The target is the addiction module toxin RelE from Gammaproteobacteria.

Target sequence: MLTLEYATQFKKDFKKIAKLPIPDVVEVGHVIKLLQLGETLPDKYVDHMLSGNWQGYRDCHVKPDLLLIYKADNNSLKLARIGTHSELFR

Starting nanobody, numbered sequentially along its chain: ELQLVESGGGLVQAGGSLTVSCAASGRTFSDYSMGWSRQAPGKERELVAVILITDLTSYADTVKGRFTISRDNAKNTLYLQMNSLKPEDTAMYYCAAVTPASVEKNYWGQGTQVTVSG

Backbone model:
């Protein structure tokens, strides 16, 4: 099971997520757990590689406009950002 | 298998405070997002507080600002501190591991009764 690592900006992003309805917050936790276990995400989360400034990172859609940017390596899951498309890709 | 035992319920006056606890055995709390739900007679079960594996907490609007969820991973224990209690908070309180699926399939114990008179 991968060790969680949190970017400073992710911690700030995540505080805003606490204001969402509890079912949405629970789903965020669920997706992070699946990634920590190294499992392939269900297709509904639209998991894919990023490029450019985010080379080596992945993006998944916990909700249609709630995106998680992350990178998994051999031992760690690095959580970079979470938020809406406009917040993360302005 | 994660096994959960709730405790700490009781009778309290309106405006008072109470802490309920949930002890786990078998598995480690830090591997789960955890939550507290409650059910009053004749009402649907309501998820009132969650703490994610990342330690982020979230609350239902009905308890926000009054309830605080926390956990002690060394003791494998989940807590709910309830302040400014109202008669409407009277319910059986249950803890569980939470996922979208497990909201419907629960590892609930017998619960702990909180009764707020006033």
């Amino acid at each position: 099971m991968l060790t969680l690592e949190y970017a400073t900006q992710f911690k700030k992003d995540f505080k805003k997520i606490a204001k969402l309805p509890i079912p949405d917050v629970v789903e965020v936790g669920h997706v992070i757990k699946l990634l920590q276990l190294g499992e392939t995400l269900p297709d509904k989360y639209v998991d894919h590689m990023l490029s450019g400034n985010w080379q080596g990172y992945r993006d998944c859609h916990v909700k249609p406009d709630l995106l998680l940017i992350y990178k998994a390596d051999n031992n760690s899951l690095k959580l970079a950002r979470i938020g809406t498309h406009s917040e993360l890709f302005r | 298998e994660l096994q959960l035992v709730e405790s700490g319920g009781g009778l309290v006056q309106a405006g008072g405070s109470l802490t309920v606890s949930c002890a786990a055995s078998g598995r480690t709390f830090s591997d789960y997002s955890m939550g507290w739900s409650r059910q009053a007679p004749g009402k649907e079960r309501e998820l009132v507080a969650v703490i994610l594996i990342t330690d982020l907490t979230s609350y239902a609007d009905t308890v926000k600002g009054r309830f605080t969820i926390s956990r002690d991973n060394a003791k494998n224990t989940l807590y709910l501190q309830m302040n400014s209690l109202k008669p409407e908070d009277t319910a059986m309180y249950y803890c569980a591991a939470v996922t979208p699926a497990s909201v419907e399939k629960n590892y609930w114990g017998q619960g702990t009764q909180v009764t707020v008179s006033g």

Every structure and binding verdict here comes from computation, not from experiment.

## V103S

What happens when the binder's CDR3 trades a valine for a serine in V103S? The swap is predicted to be harmful, so the starting design remains the template. Neither side chain keeps a steady hold on RelE, and the contacts do not explain the loss.

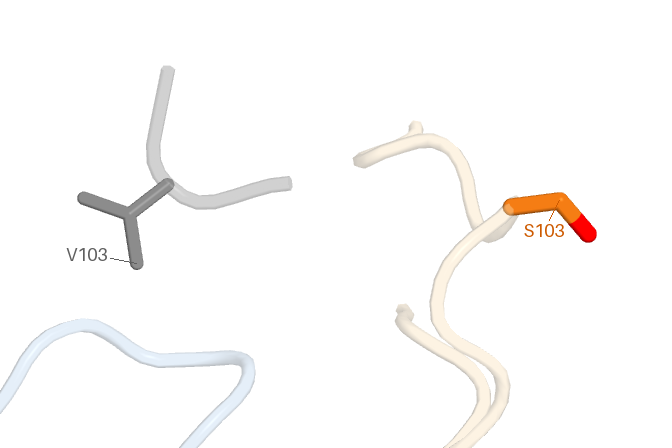
V103S, with the old binder laid onto the new pose, the old side chain gray and the new one orange; target residues, blue in close-ups, are too distant to appear. The close-ups each come from a single predicted structure, whose polar contacts are dashed; the text goes by what most predictions agree on, which may be fewer bonds.

## T54I, V98Q and T99S

How does T54I in CDR2 fare alongside V98Q and T99S in CDR3? Together they are predicted to be harmful. Binder residue 54 keeps target Tyr6 but exchanges Ile32 for Leu4. Where Val98 rested against target Val26, Gln98 only grazes it, and Ser99 has no lasting contact. The binder's Asp31 also loses its backbone hydrogen bond to target Lys33. No single swap can be blamed, and the template stays.

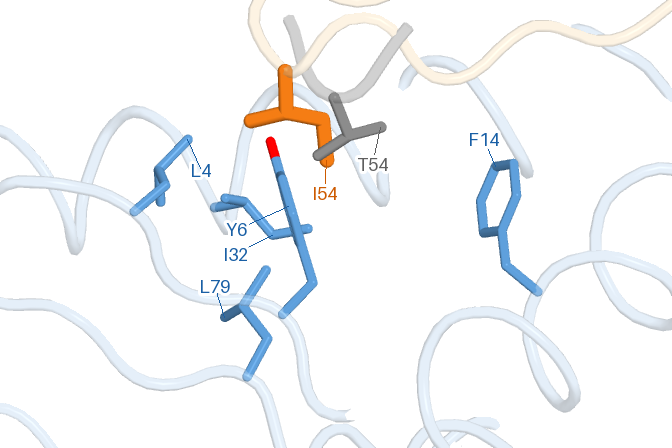
T54I among target Leu4, Tyr6, Phe14, Ile32 and Leu79.

## V98Q

What does V98Q do alone? It is predicted to be harmful and is dropped. Val98 lay against Val26 on a target helix, whereas the glutamine design cannot be placed reliably. A polar amide is plausibly a poor partner for that nonpolar side chain.

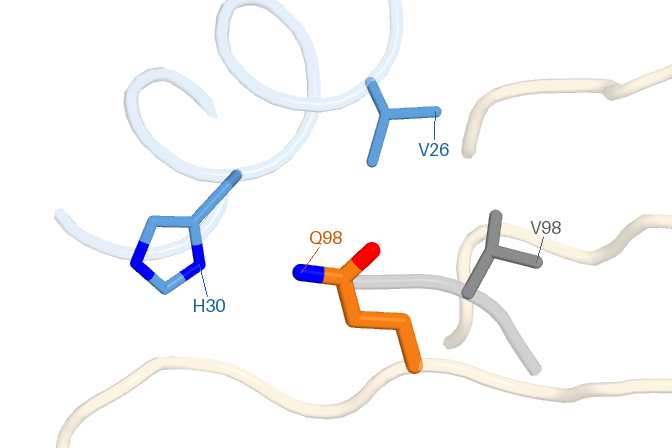
V98Q beside target Val26 and His30.

## L52Y and V98I

What about larger side chains in CDR2 and CDR3, through L52Y and V98I? The pair is predicted to be harmful and is not kept. Tyr52 retains the leucine's contacts with target Phe14 and Val25 but leaves Gly29 for Val26, while Ile98 reaches target Ile22 as well as Val26. The binder shifts, and its Ser58 comes away from target Val25. The added bulk may unsettle a close fit.

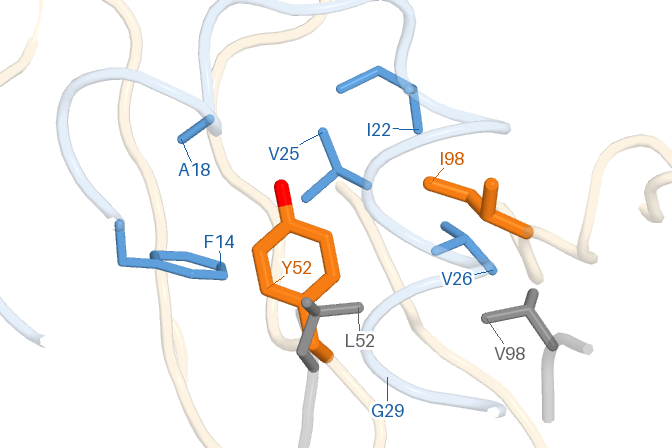
L52Y and V98I with target Phe14, Ile22, Val25, Val26 and Gly29.

## L56Y and S58W

How does CDR2 take the aromatic swaps L56Y and S58W? This design is predicted to be very harmful to binding, so the template stands. Leu56 lay against target Phe14, and Ser58 hydrogen-bonded to the backbone of target Ala18 while touching Val25. No dependable arrangement emerges for the new design. Tryptophan may be too large for the serine's place, though the two effects cannot be separated.

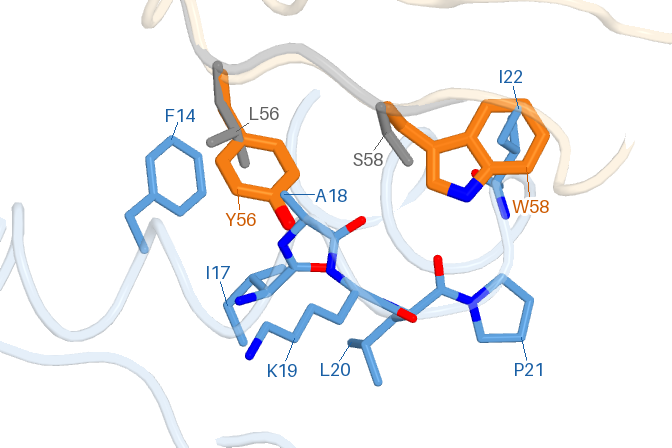
S58W and L56Y laid onto the earlier design's pose, near target Phe14, Ala18, Lys19 and Ile22.

## S58D

And if the same serine becomes a compact acid, in S58D? The swap is predicted to be very harmful and is discarded. Again the binder has no trustworthy placement. Serine's hydroxyl can donate a hydrogen bond to a backbone carbonyl, which a charged aspartate cannot, so the link to target Ala18 is probably lost. A charge beside target Val25 may cost something too.

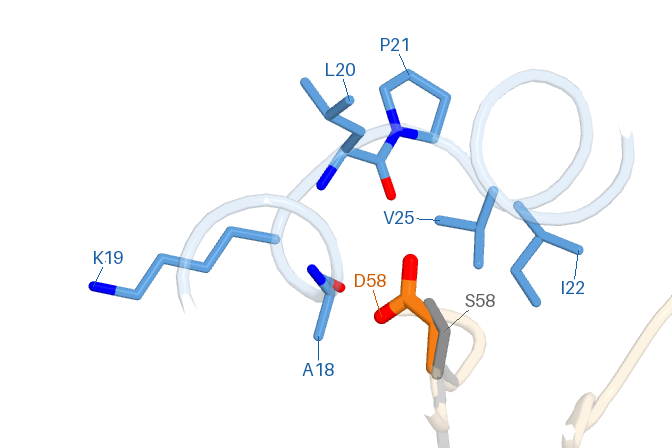
S58D laid onto the earlier design's pose, near target Ala18, Lys19, Ile22 and Val25.

## S33N and T54I

What comes of pairing S33N in CDR1 with T54I in CDR2? The combination is predicted to be very helpful and becomes the template. Ser33 only brushed target Gly29, but Asn33 settles against it and hydrogen-bonds to its backbone. Glycine leaves a helix backbone exposed, and the longer asparagine seems able to reach it.

Ile54 keeps the threonine's contacts with target Tyr6 and Ile32, offering them a more hydrophobic surface, and adds a backbone hydrogen bond to Tyr6. Neither swap is tested alone, so the credit belongs to the pair.

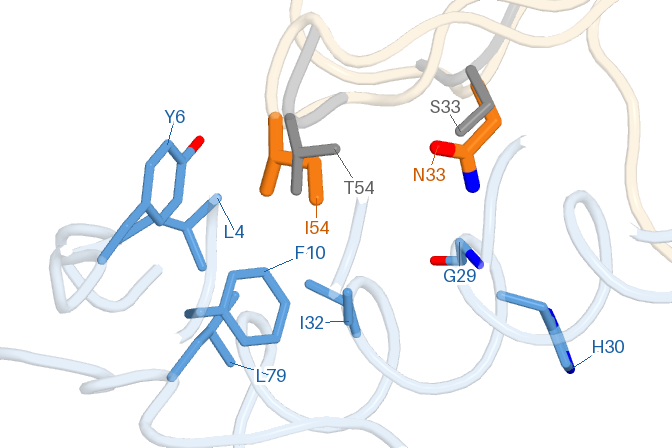
T54I and S33N with target Leu4, Tyr6, Phe10, Gly29 and Ile32.

## N33V and V98Q

How does this template respond to N33V with V98Q? The change is predicted to be very harmful, and neither swap is kept. Val33 still meets target Gly29, but its side chain cannot make the asparagine's hydrogen bond. Gln98 all but loses target Val26, and binder Ile54 parts from target Ile32. Both swaps plausibly contribute, one removing a useful polar group and the other bringing one to a nonpolar spot.

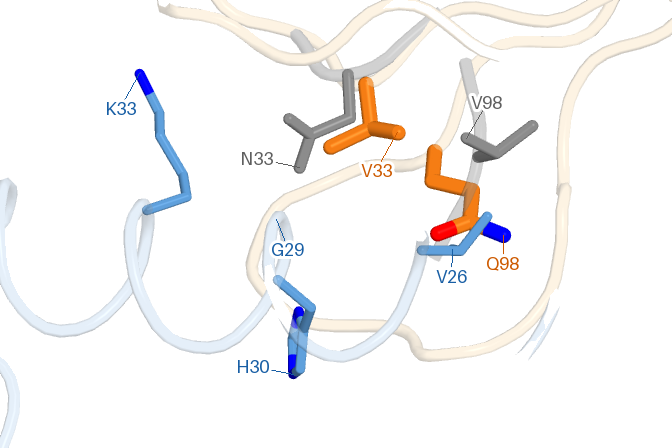
N33V and V98Q near target Val26, Gly29, His30 and Lys33.

## L56F

What does an aromatic ring do in CDR2 when L56F is the only swap? It is predicted to be helpful and joins the template. Leu56 reached only target Phe14, while Phe56 also lies against Phe10 and Lys11 on that helix and Tyr6 on a strand. The broad ring probably covers this largely aromatic patch more fully. The gain comes even though binder Ile54 loses its backbone hydrogen bond to target Tyr6.

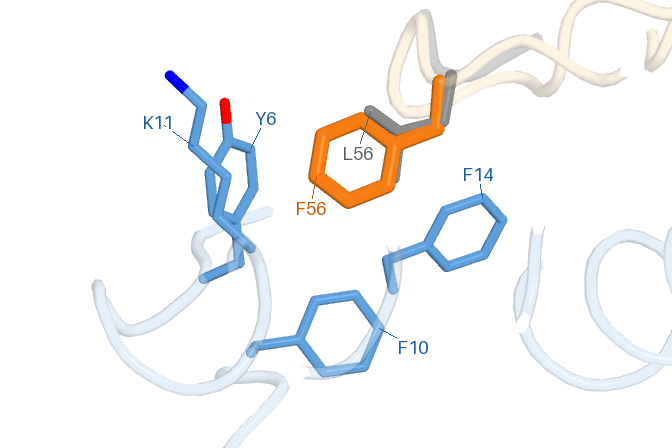
L56F against target Tyr6, Phe10, Lys11 and Phe14.

## V98Q and V103S

With Phe56 in place, what is the effect of V98Q and V103S together? They are predicted to be very harmful, and the template keeps both valines. Binder residue 98 leaves target Val26 for His30, while the nearby Pro100 exchanges target Glu27 and His30 for Lys33. Ser103, like the valine before it, has no steady partner. The new contacts apparently do not make up for the old.

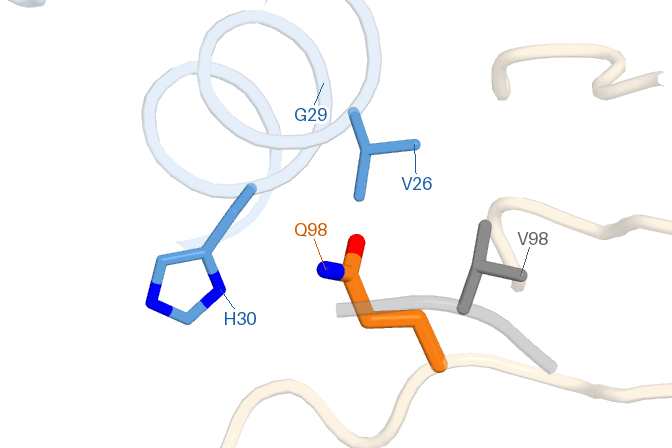
V98Q with target Val26, Gly29 and His30.

## D31F and N33S

What if CDR1 takes D31F while N33S restores the original serine? The result is predicted to be very harmful and is set aside. Phe31 preserves the backbone hydrogen bond to target Lys33 and gains contact with target Met1. Ser33, however, loses the bond to target Gly29 and scarcely reaches it. This supports a role for Asn33, although the phenylalanine may carry its own cost.

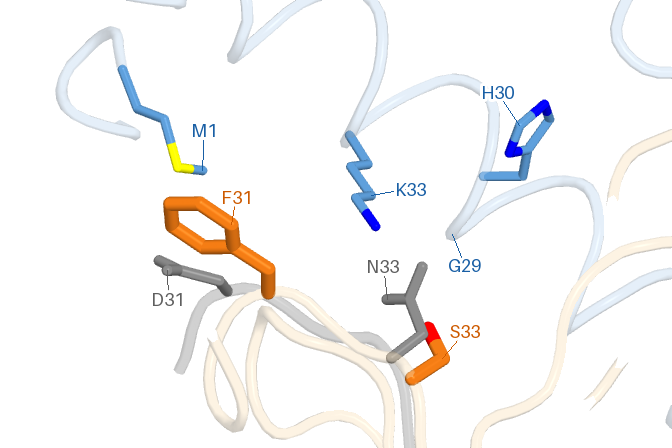
D31F and N33S near target Met1, Gly29, His30 and Lys33.

## V98W and P100Q

How do V98W and P100Q play out in CDR3? These swaps are predicted to be very harmful, leaving the template unchanged. Trp98 still rests on target Val26. But Pro100 sat against target Glu27 and His30, and Gln100 merely skims His30. Losing the proline's contacts and rigidity could be responsible, as could the tryptophan's bulk.

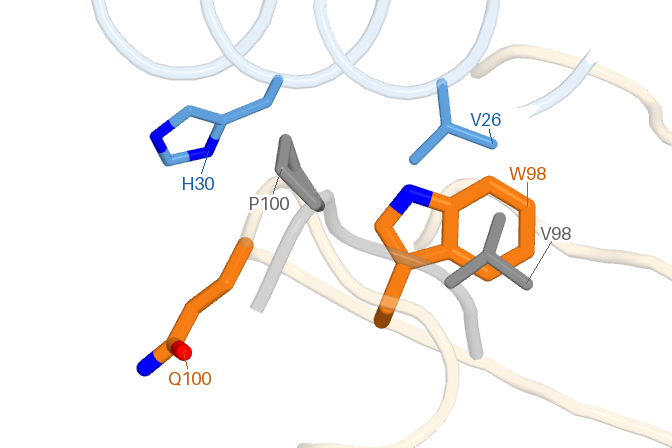
P100Q and V98W near target Val26 and His30, with the old binder laid onto the new pose.

## T57E

Does it matter if T57E adds a negative charge to CDR2? The swap is predicted to be harmless, with essentially no change, and the template keeps its threonine. Thr57 only brushed target Phe14 and Ala18, and Glu57 only brushes Ala18. Binder Ile54 rearranges its contacts, but position 57 seems peripheral enough to accept a charge, unlike its neighbour at 58.

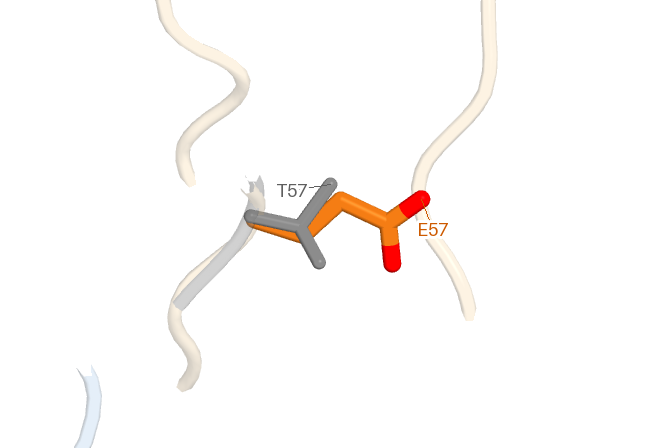
T57E, with no target residue near enough to draw.

## F29V, A101S and E104D

What follows from F29V in CDR1 combined with A101S and E104D in CDR3? The trio is predicted to be helpful, and all three enter the template. None of these positions touches RelE steadily, before or after. Elsewhere, binder Ile54 gains target Phe14 and gives up Leu79. An indirect effect on loop shape is possible, but the contacts offer no clear explanation.

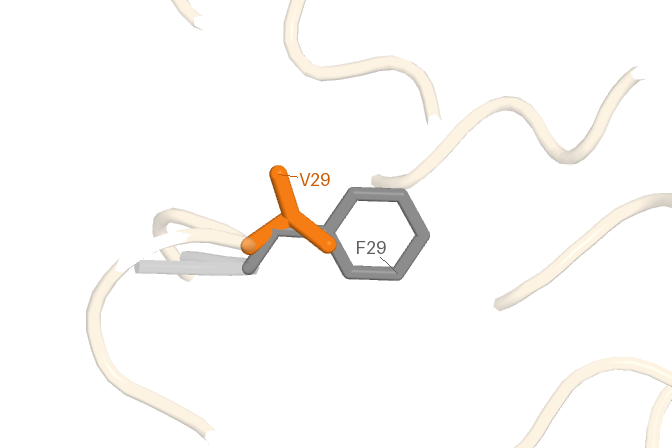
F29V, with no target residue close enough to show.

## S58I

What happens when S58I puts a branched hydrophobic residue into CDR2? It is predicted to be very harmful, so the serine stays. Ile58 presses against target Ala18, Ile22 and Val25, but the serine's hydrogen bond to Ala18 is gone. Binder Leu52 also loses target Gly29, although Ile54 regains its backbone bond to target Tyr6. Wider nonpolar contact appears to be no substitute for a small, well-placed hydroxyl.

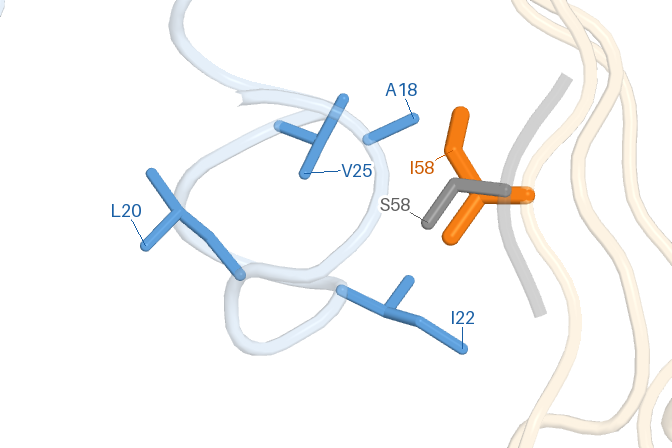
S58I beside target Ala18, Leu20, Ile22 and Val25.

## N33Q, S58P and Y59F

How does N33Q in CDR1 combine with S58P and Y59F in CDR2? The set is predicted to be very harmful and is not adopted. Gln33 still touches target Gly29, but the longer amide bonds to the backbone of Val26 instead. Pro58 lacks the bond to target Ala18, and Phe59 grazes target Ile22 as the tyrosine did. Binder Leu52 loses target Phe14 and Gly29. Given the other swaps at 58, the proline is a likely contributor.

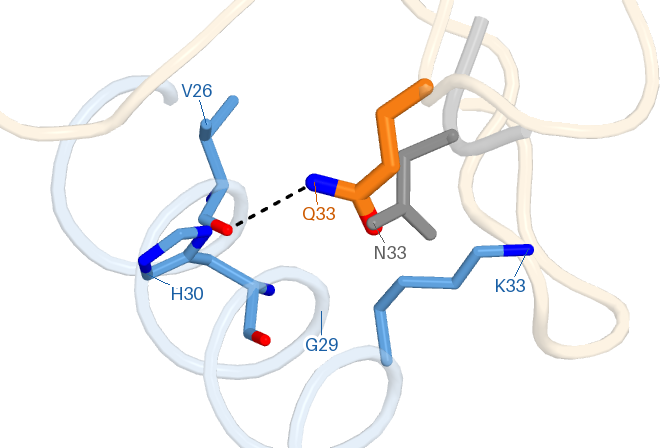
N33Q with target Val26, Gly29, His30 and Lys33.

## I53V, F56I and Y59A

What do smaller CDR2 side chains bring, through I53V, F56I and Y59A? They are predicted to be harmful, and the template is retained. Ile53 nestled against target Leu4, Ile32 and Lys33, which Val53 hardly reaches. Ile56 keeps target Phe14 and picks up Ala18 but loses Tyr6, Phe10 and Lys11. Binder residue 59 remains in only faint contact with target Ile22. Thinner hydrophobic coverage at 53 and 56 is a plausible cause.

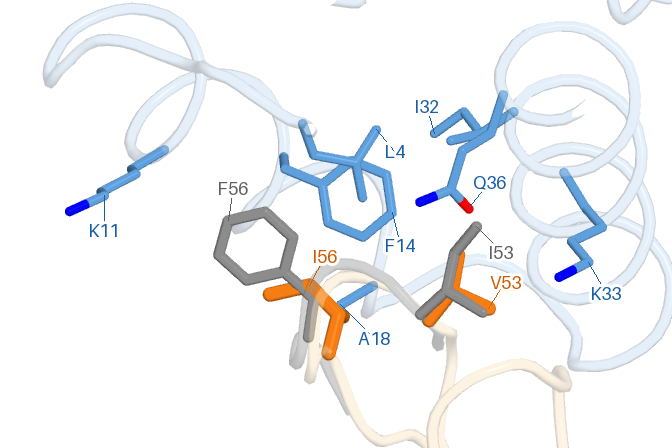
F56I and I53V with target Leu4, Lys11, Phe14, Ala18, Ile32 and Lys33.

## What the predictions favor

The best design carries F29V, S33N, T54I, L56F, A101S and E104D, and is predicted to be far better than the start, with a confidently modelled interface.

Its sequence: ELQLVESGGGLVQAGGSLTVSCAASGRTVSDYNMGWSRQAPGKERELVAVILIIDFTSYADTVKGRFTISRDNAKNTLYLQMNSLKPEDTAMYYCAAVTPSSVDKNYWGQGTQVTVSG

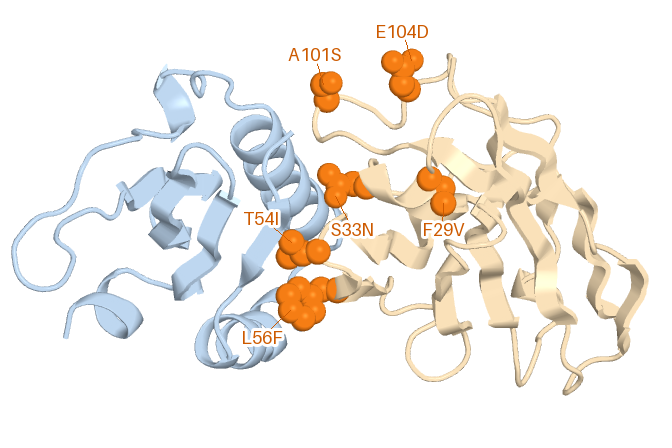
The whole final complex, with the target pale blue, the binder pale orange and side chains that differ from the start as orange spheres.

The predictions favor a hydrophobic CDR2 spread across RelE's helices and the adjoining strand. Binder Leu52 covers target Phe14, Val25 and Gly29; Ile53 meets target Leu4, Ile32 and Lys33; and Ile54 meets target Phe10, Phe14 and Ile32. At binder position 56, phenylalanine is preferred to leucine for the patch around target Tyr6, Phe10 and Phe14.

They also favor short polar side chains where the target's backbone is within reach: Ser58 for target Ala18 and, on evidence from combined swaps, Asn33 for target Gly29. Binder Asp31 adds a backbone hydrogen bond to target Lys33. Nonpolar residues complete the interface, with framework Leu47 on target Ile22, Val98 on target Val26, and Pro100 across target Val26, Glu27 and His30.

The clearest things to avoid in the binder are replacing Ser58, placing glutamine at 98 and, for reasons the contacts do not reveal, placing serine at 103. Combined swaps also argue, less directly, against replacing Asn33 or Pro100, enlarging residues 52 and 98, or shrinking residues 53 and 56.